# Reading a minibinder interface, swap by swap

The target was an inhibitor I9 domain-containing protein from Agaricineae, or possibly one domain of it: MSGSTYFVRRLSTRLTSPEYIVVFKSTATKEQIDNYANEVNNNGGKVTHRYDAILDGFAAVIPDHFLNSLQASDIIDYIEPDGIVTTQ

The starting design was a 65-residue minibinder: SMLTYLALFRDGRAWRLEQVIARSRREAREIVRRFYPNAEILVVVRFNPARGEKMERERRRLAAQ

In silico complex, binder last:
């Protein structure tokens, strides 16, 4: 039995460029997802995690100029910031 | 607006999958960390039933290792 958590509002200062999660529709094949991840790397971004078995998607740092291209895709469900990456 | 997120994370030796109501993915992570200060978050993603089922299967697989 999982629990639900009450909403808590918090404002934070951005420390680094945000990462994004790119989540694909169930119609996307592994090959298509891999091709998108490669395109991120080829267009000045950096794929930081591939979720394979967990989720059809990946996390990446994505330049603004390429983010717009991704948002036009018919097989992407949504793209959302991963938030500010805090250095350890 | 508020959304429901799925958060898969490890808390010590336990793998947990929780639904979190939040305005953003970042806020969902902050909420998890508040309730589970030592959580090792694997992924936070918007909820849908199929995604929940797939991620619960993965949680069980991870817990069995």
């Amino acid at each position: 039995m999982s629990g639900s958590t009450y909403f808590v509002r918090r404002l934070s200062t951005r420390l680094t460029s945000p990462e994004y999660i790119v989540v694909f529709k169930s119609t996307a094949t592994k090959e298509q997802i891999d091709n998108y991840a490669n395109e991120v790397n080829n267009n000045g971004g950096k794929v930081t995690h591939r979720y394979d078995a967990i989720l059809d998607g990946f996390a990446a740092v994505i330049p603004d100029h390429f983010l717009n291209s991704l948002q036009a895709s018919d097989i992407i469900d949504y793209i959302e910031p991963d938030g500010i990456v805090t250095t350890q | 607006s508020m959304l429901t997120y799925l958060a898969l994370f490890r808390d010590g030796r336990a793998w947990r999958l929780e639904q979190v109501i939040a305005r953003s993915r970042r806020e969902a992570r902050e909420i998890v960390r508040r309730f589970y200060p030592n959580a090792e978050i694997l992924v936070v993603v918007r909820f849908n039933p199929a995604r929940g089922e797939k991620m619960e299967r993965e949680r069980r697989r991870l817990a069995a290792q």

The site combined a hydrophobic patch (target I21, V23, Y51, I54, L55 and Y78) with acidic residues (target D56, D77, E80 and D82). The binder's third strand lay across the patch, its first helix reached target E80 through I84, and its second helix covered the target loop around I54.

All structures and outcomes here were computed, with nothing measured in a laboratory. Each variant made two swaps in the incumbent, the best binder design up to that point.

## 1. R25M and E27I

In the first helix, binder R25 touched target I21 and E80 and formed a salt bridge with D82. Binder E27 had no steady contact. The variant ranked worse and was dropped. Methionine kept the packing and a backbone hydrogen bond to target E80 but lost the bridge. A nonpolar side chain may suit these acidic neighbors poorly, though E27I could also have contributed.

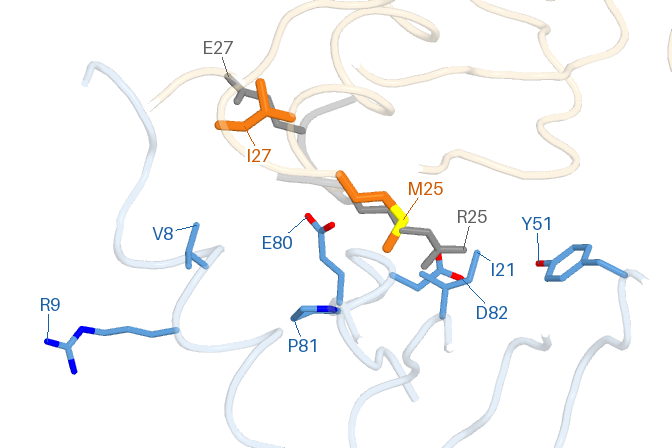
R25M and E27I near target I21, E80 and D82, with old side chains gray, new ones orange and target residues blue. Throughout, dashed lines are the polar contacts of just the one model drawn; the text goes by what most predictions agree on, which may be fewer bonds.

## 2. Q19E and R34K

Neither binder Q19, in the second strand, nor R34, in the first helix, touched the target consistently. The pair was predicted to be harmful and was discarded. The new residues made no steady contacts either, while binder V45 lost touch with target V23 and Y78, for no evident reason.

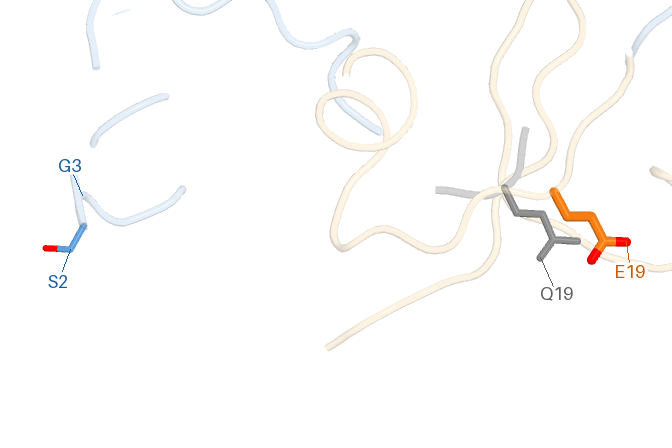
Q19E with target S2 and G3.

## 3. V43L and R46I

On the third strand, binder V43 rested against target Y51, while binder R46 held target Y78 and paired with E80. This variant was expected to be a much weaker binder and was set aside. Leucine additionally reached target I54 and L55, but isoleucine lost the salt bridge, and binder V45 and M55 lost packing. Removing a polar partner of target E80 was one plausible cost.

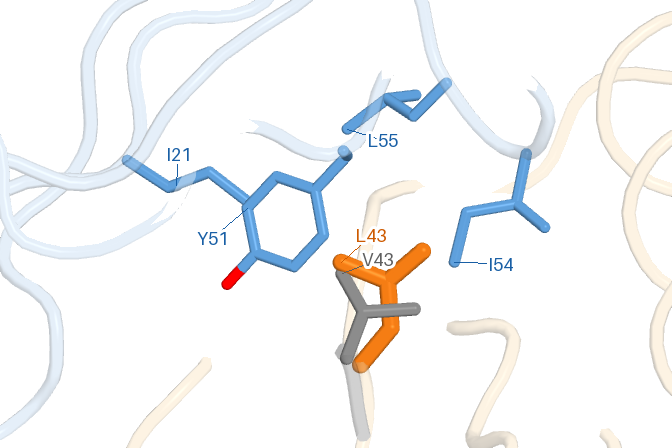
V43L among target I21, Y51, I54 and L55.

## 4. R23Y and M55I

Binder R23 sat in a loop without a steady partner, and M55, in the second helix, leaned on target I54. The swaps were predicted to be neutral, so the incumbent stayed. Tyrosine found no partner and isoleucine still met target I54, suggesting that another hydrophobic residue could serve there.

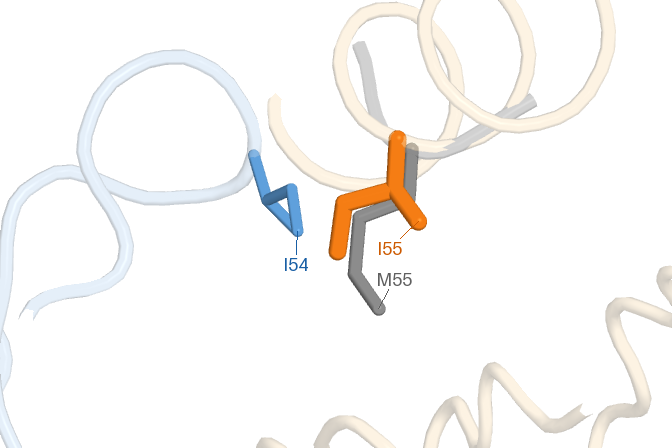
M55I beside target I54.

## 5. A50E and K54R

In the second helix, binder A50 had no steady contact, while K54 lay against target I54 and formed a salt bridge with D56. Predicted to bind more tightly, this variant became the incumbent. Arginine kept both interactions, reached target L55 and hydrogen-bonded to the backbone of target D52 and A53. Binder E50 only grazed target S26. Arginine's several hydrogen-bond donors probably suited this loop, although neither swap was tested alone.

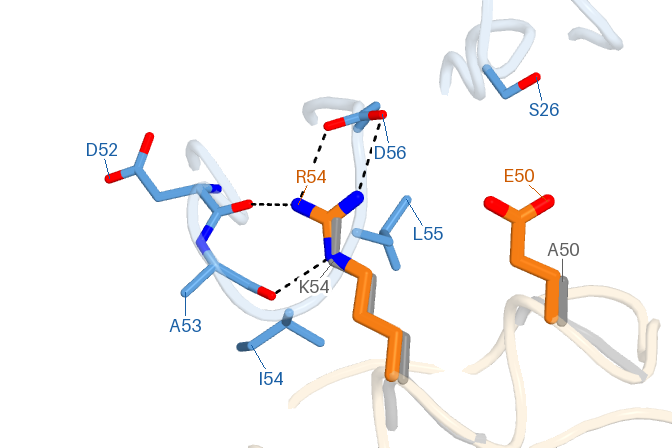
K54R and A50E with target S26 and the loop from D52 to D56.

## 6. R25Q and V45Y

Binder R25 engaged target I21, E80 and D82, and binder V45, on the third strand, nestled against target I21 and L55. The result ranked far worse and was rejected. It could not be placed reliably on the target, leaving its contacts unknown. Tyrosine may have been too bulky for valine's place.

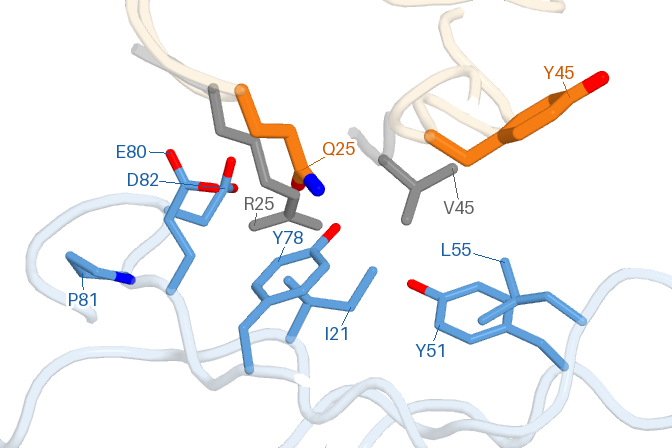
R25Q and V45Y laid onto the incumbent's pose, near target I21, L55, E80 and D82.

## 7. Y5A and V45P

Binder Y5, on the first strand, hydrogen-bonded to target E80, while binder V45 touched target I21 and L55. The pair was predicted to be strongly deleterious, and the incumbent stood. No trustworthy arrangement emerged. Proline lacks a backbone NH and may have distorted the strand, but its effect could not be separated from the loss of tyrosine.

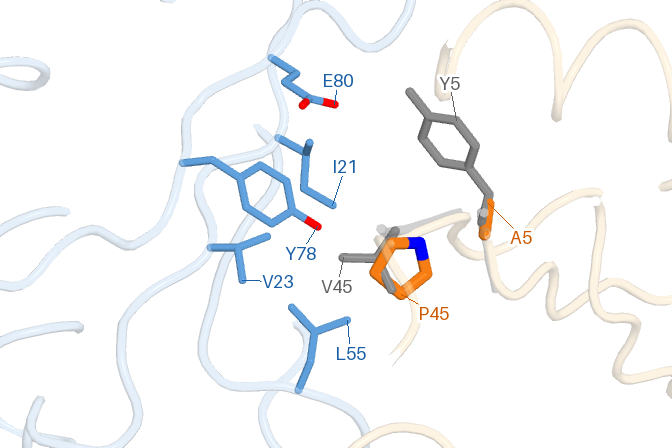
V45P and Y5A with target I21, L55, Y78 and E80.

## 8. R46A and R54Y

Binder R46 paired with target E80, and binder R54 gripped the target loop from D52 to D56. The variant was predicted to bind far more weakly and was dropped. Its position on the target was uncertain. Giving up two salt bridges to an acidic surface was a likely cause.

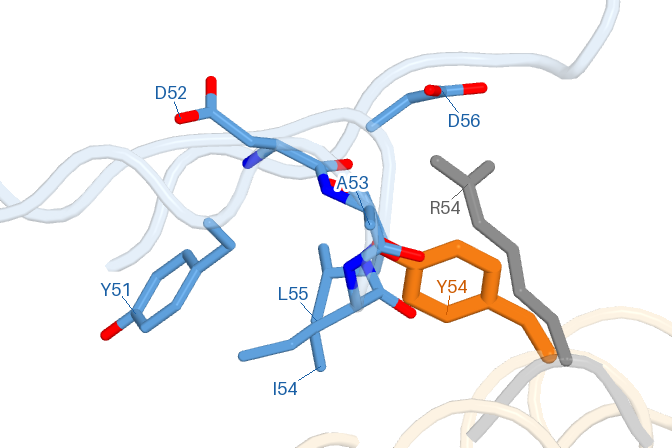
R54Y laid onto the incumbent's pose, beside target Y51 through D56.

## 9. L42E and E58D

Binder L42, on the third strand, and E58, in the second helix, both pressed against target I54. Expected to be a much weaker binder, the variant went no further. It had no dependable binding geometry, perhaps because a charge replaced leucine beside a hydrophobic residue while aspartate shortened the other contact.

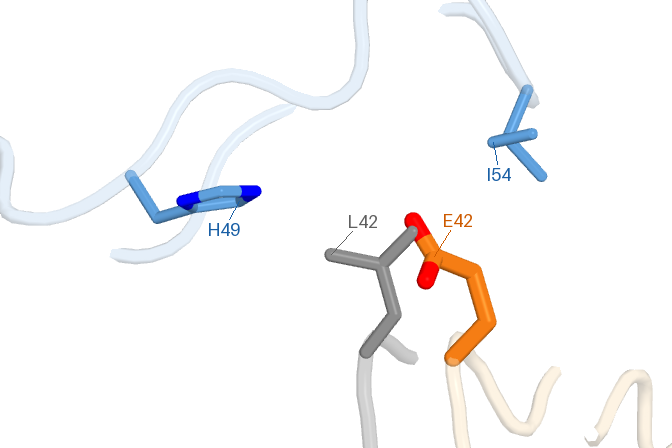
L42E near target H49 and I54.

## 10. S24Y and R25N

Binder loop residue S24 brushed target E80, and binder R25 still contacted target I21, E80 and D82. Together the swaps were predicted to be beneficial, and both were carried forward. Tyrosine also just brushed target E80. Asparagine kept the packing and backbone hydrogen bond there but gave up target I21 and D82. These contacts did not explain the gain, though they showed that this salt bridge was dispensable.

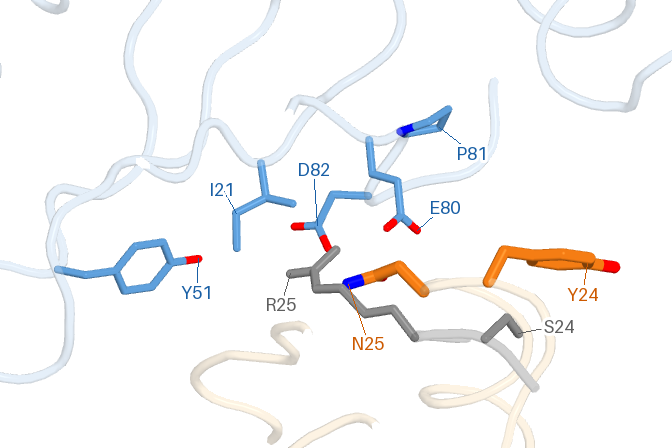
R25N and S24Y near target I21, E80 and D82.

## 11. V43W and V45Y

Binder V43 touched target Y51 and L55, and binder V45 now touched target V23, L55 and Y78. The variant ranked far worse, leaving the incumbent in place. No reliable complex was obtained. Two large rings probably crowded a strand that had fitted closely with valines.

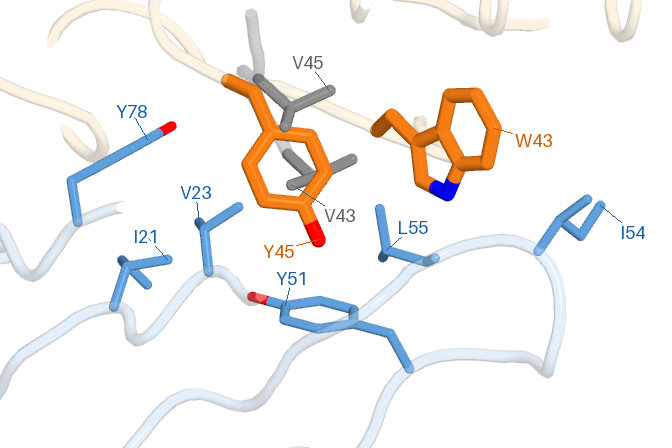
V45Y and V43W with target V23, Y51, L55 and Y78.

## 12. Y5M and R46H

Binder Y5 and R46 both engaged target E80, by a hydrogen bond and a salt bridge respectively. The pair was predicted to be harmless but was not adopted. Methionine made no steady contact, while histidine retained the contacts with target Y78 and hydrogen-bonded to E80. Binder N25 also gained a hydrogen bond to target D82. These polar contacts may have offset the losses.

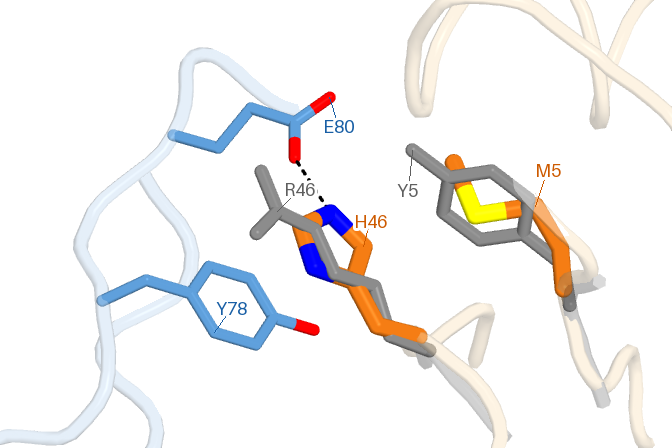
R46H and Y5M beside target Y78 and E80.

## 13. V45M and E58Y

Binder V45 sat against target V23, L55 and Y78, and binder E58 against target I54. The variant was predicted to bind much more weakly and was discarded. Methionine traded target Y78 for I21, tyrosine stayed on target I54, and binder R29 and R54 gained hydrogen bonds to the target backbone. The contacts gave no clear explanation, though methionine may have fitted less well than compact valine.

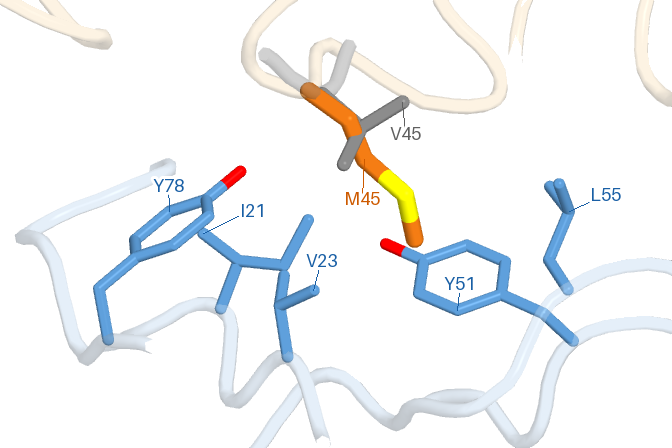
V45M among target I21, V23, L55 and Y78.

## 14. R29V and E58Y

In the first helix, binder R29 formed a salt bridge with target D82, while binder E58 still touched target I54. This variant ranked better and took over as the incumbent. Valine settled against target G83 and I84, and tyrosine covered target A53 and I54. Binder N25 and R33 gained hydrogen bonds to the backbone of target G83 and I84 respectively, and binder I41 met target I84.

Broader nonpolar contact plausibly outweighed the lost bridge, though neither swap could be credited alone. Because E58Y also appeared in variant 13, V45M became the likelier culprit there.

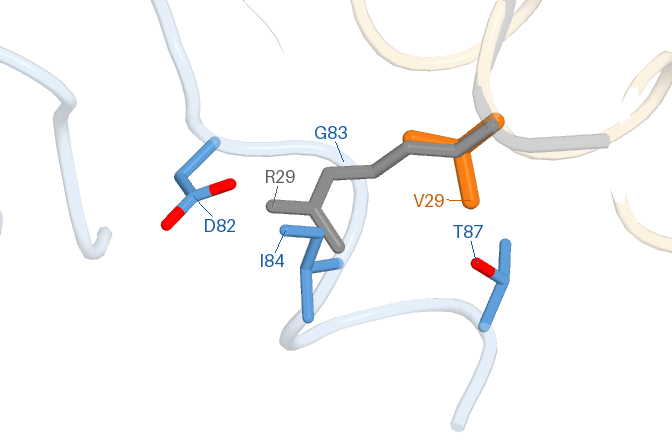
R29V with target D82, G83, I84 and T87.

## 15. Y24N and Y58L

Binder Y24 made only glancing contact with target E80, whereas binder Y58 covered target A53 and I54. The swaps were predicted to be very harmful and were not kept. The binder's placement became uncertain. Leucine may not have replaced the ring's broad surface, or Y24 may have mattered in a way its contacts did not reveal.

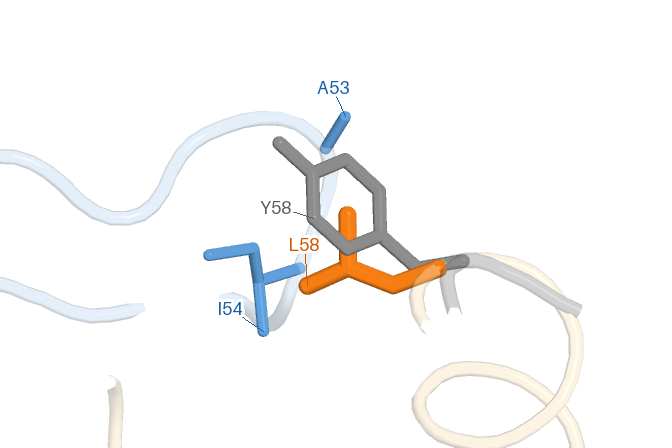
Y58L laid onto the incumbent's pose, beside target A53 and I54.

## 16. L8T and I41E

Binder L8, on the first strand, skimmed target I54, and binder I41, on the third, rested on target I84. The variant ranked far worse, so the incumbent remained. Threonine contacted target I54, but glutamate lost I84. Binder R33 also lost its hydrogen bond to that residue, and binder L42 and M55 lost packing. A charge at this hydrophobic contact may have loosened the wider interface.

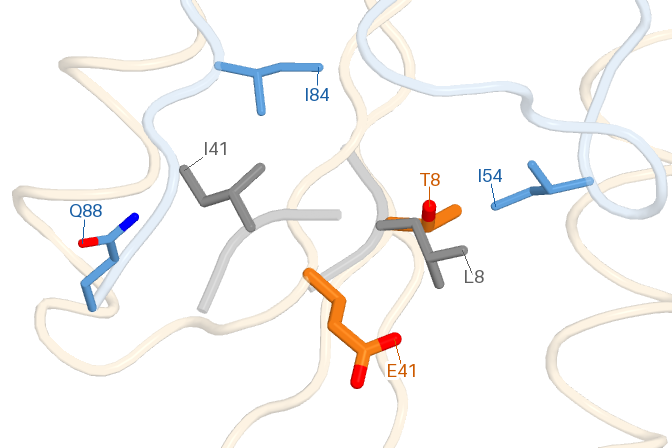
L8T and I41E with target I54, I84 and Q88.

## What this target wanted from a binder

The best design was variant 14, which carried S24Y, R25N, R29V, A50E, K54R and E58Y. It ranked far better than the start, and its interface was predicted with confidence.

Its sequence was: SMLTYLALFRDGRAWRLEQVIARYNREAVEIVRRFYPNAEILVVVRFNPERGERMERYRRRLAAQ

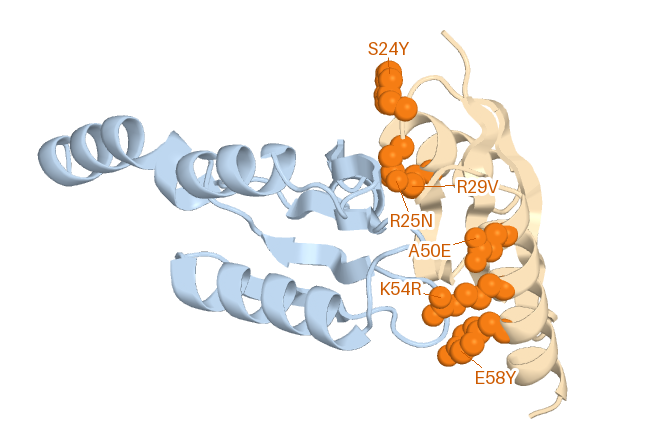
The final complex, with the target pale blue, the binder pale orange and side chains that differ from the start as orange spheres.

The predictions favored a hydrophobic third strand: binder I41 on target I84, L42 on target I54, and compact valines at 43 and 45 over target I21, Y51 and L55. Around it, they favored a small nonpolar residue at binder 29 against target G83 and I84, a hydrophobic one at binder 55, and an aromatic ring at binder 58 over target A53 and I54.

Among polar contacts, they favored arginine at binder 54, engaging target D56 and the nearby backbone, and a hydrogen-bond donor at binder 46 for target E80. Binder N25 and R33 held the backbone of target G83 and I84, and binder R51 paired with target D77. A salt bridge to target D82 appeared unnecessary.

The predictions argued against larger residues at binder 43 and 45, proline at 45, acids at 41 and 42, and nonpolar residues at 46. Because swaps always came in pairs, each of these single-position preferences remained an inference.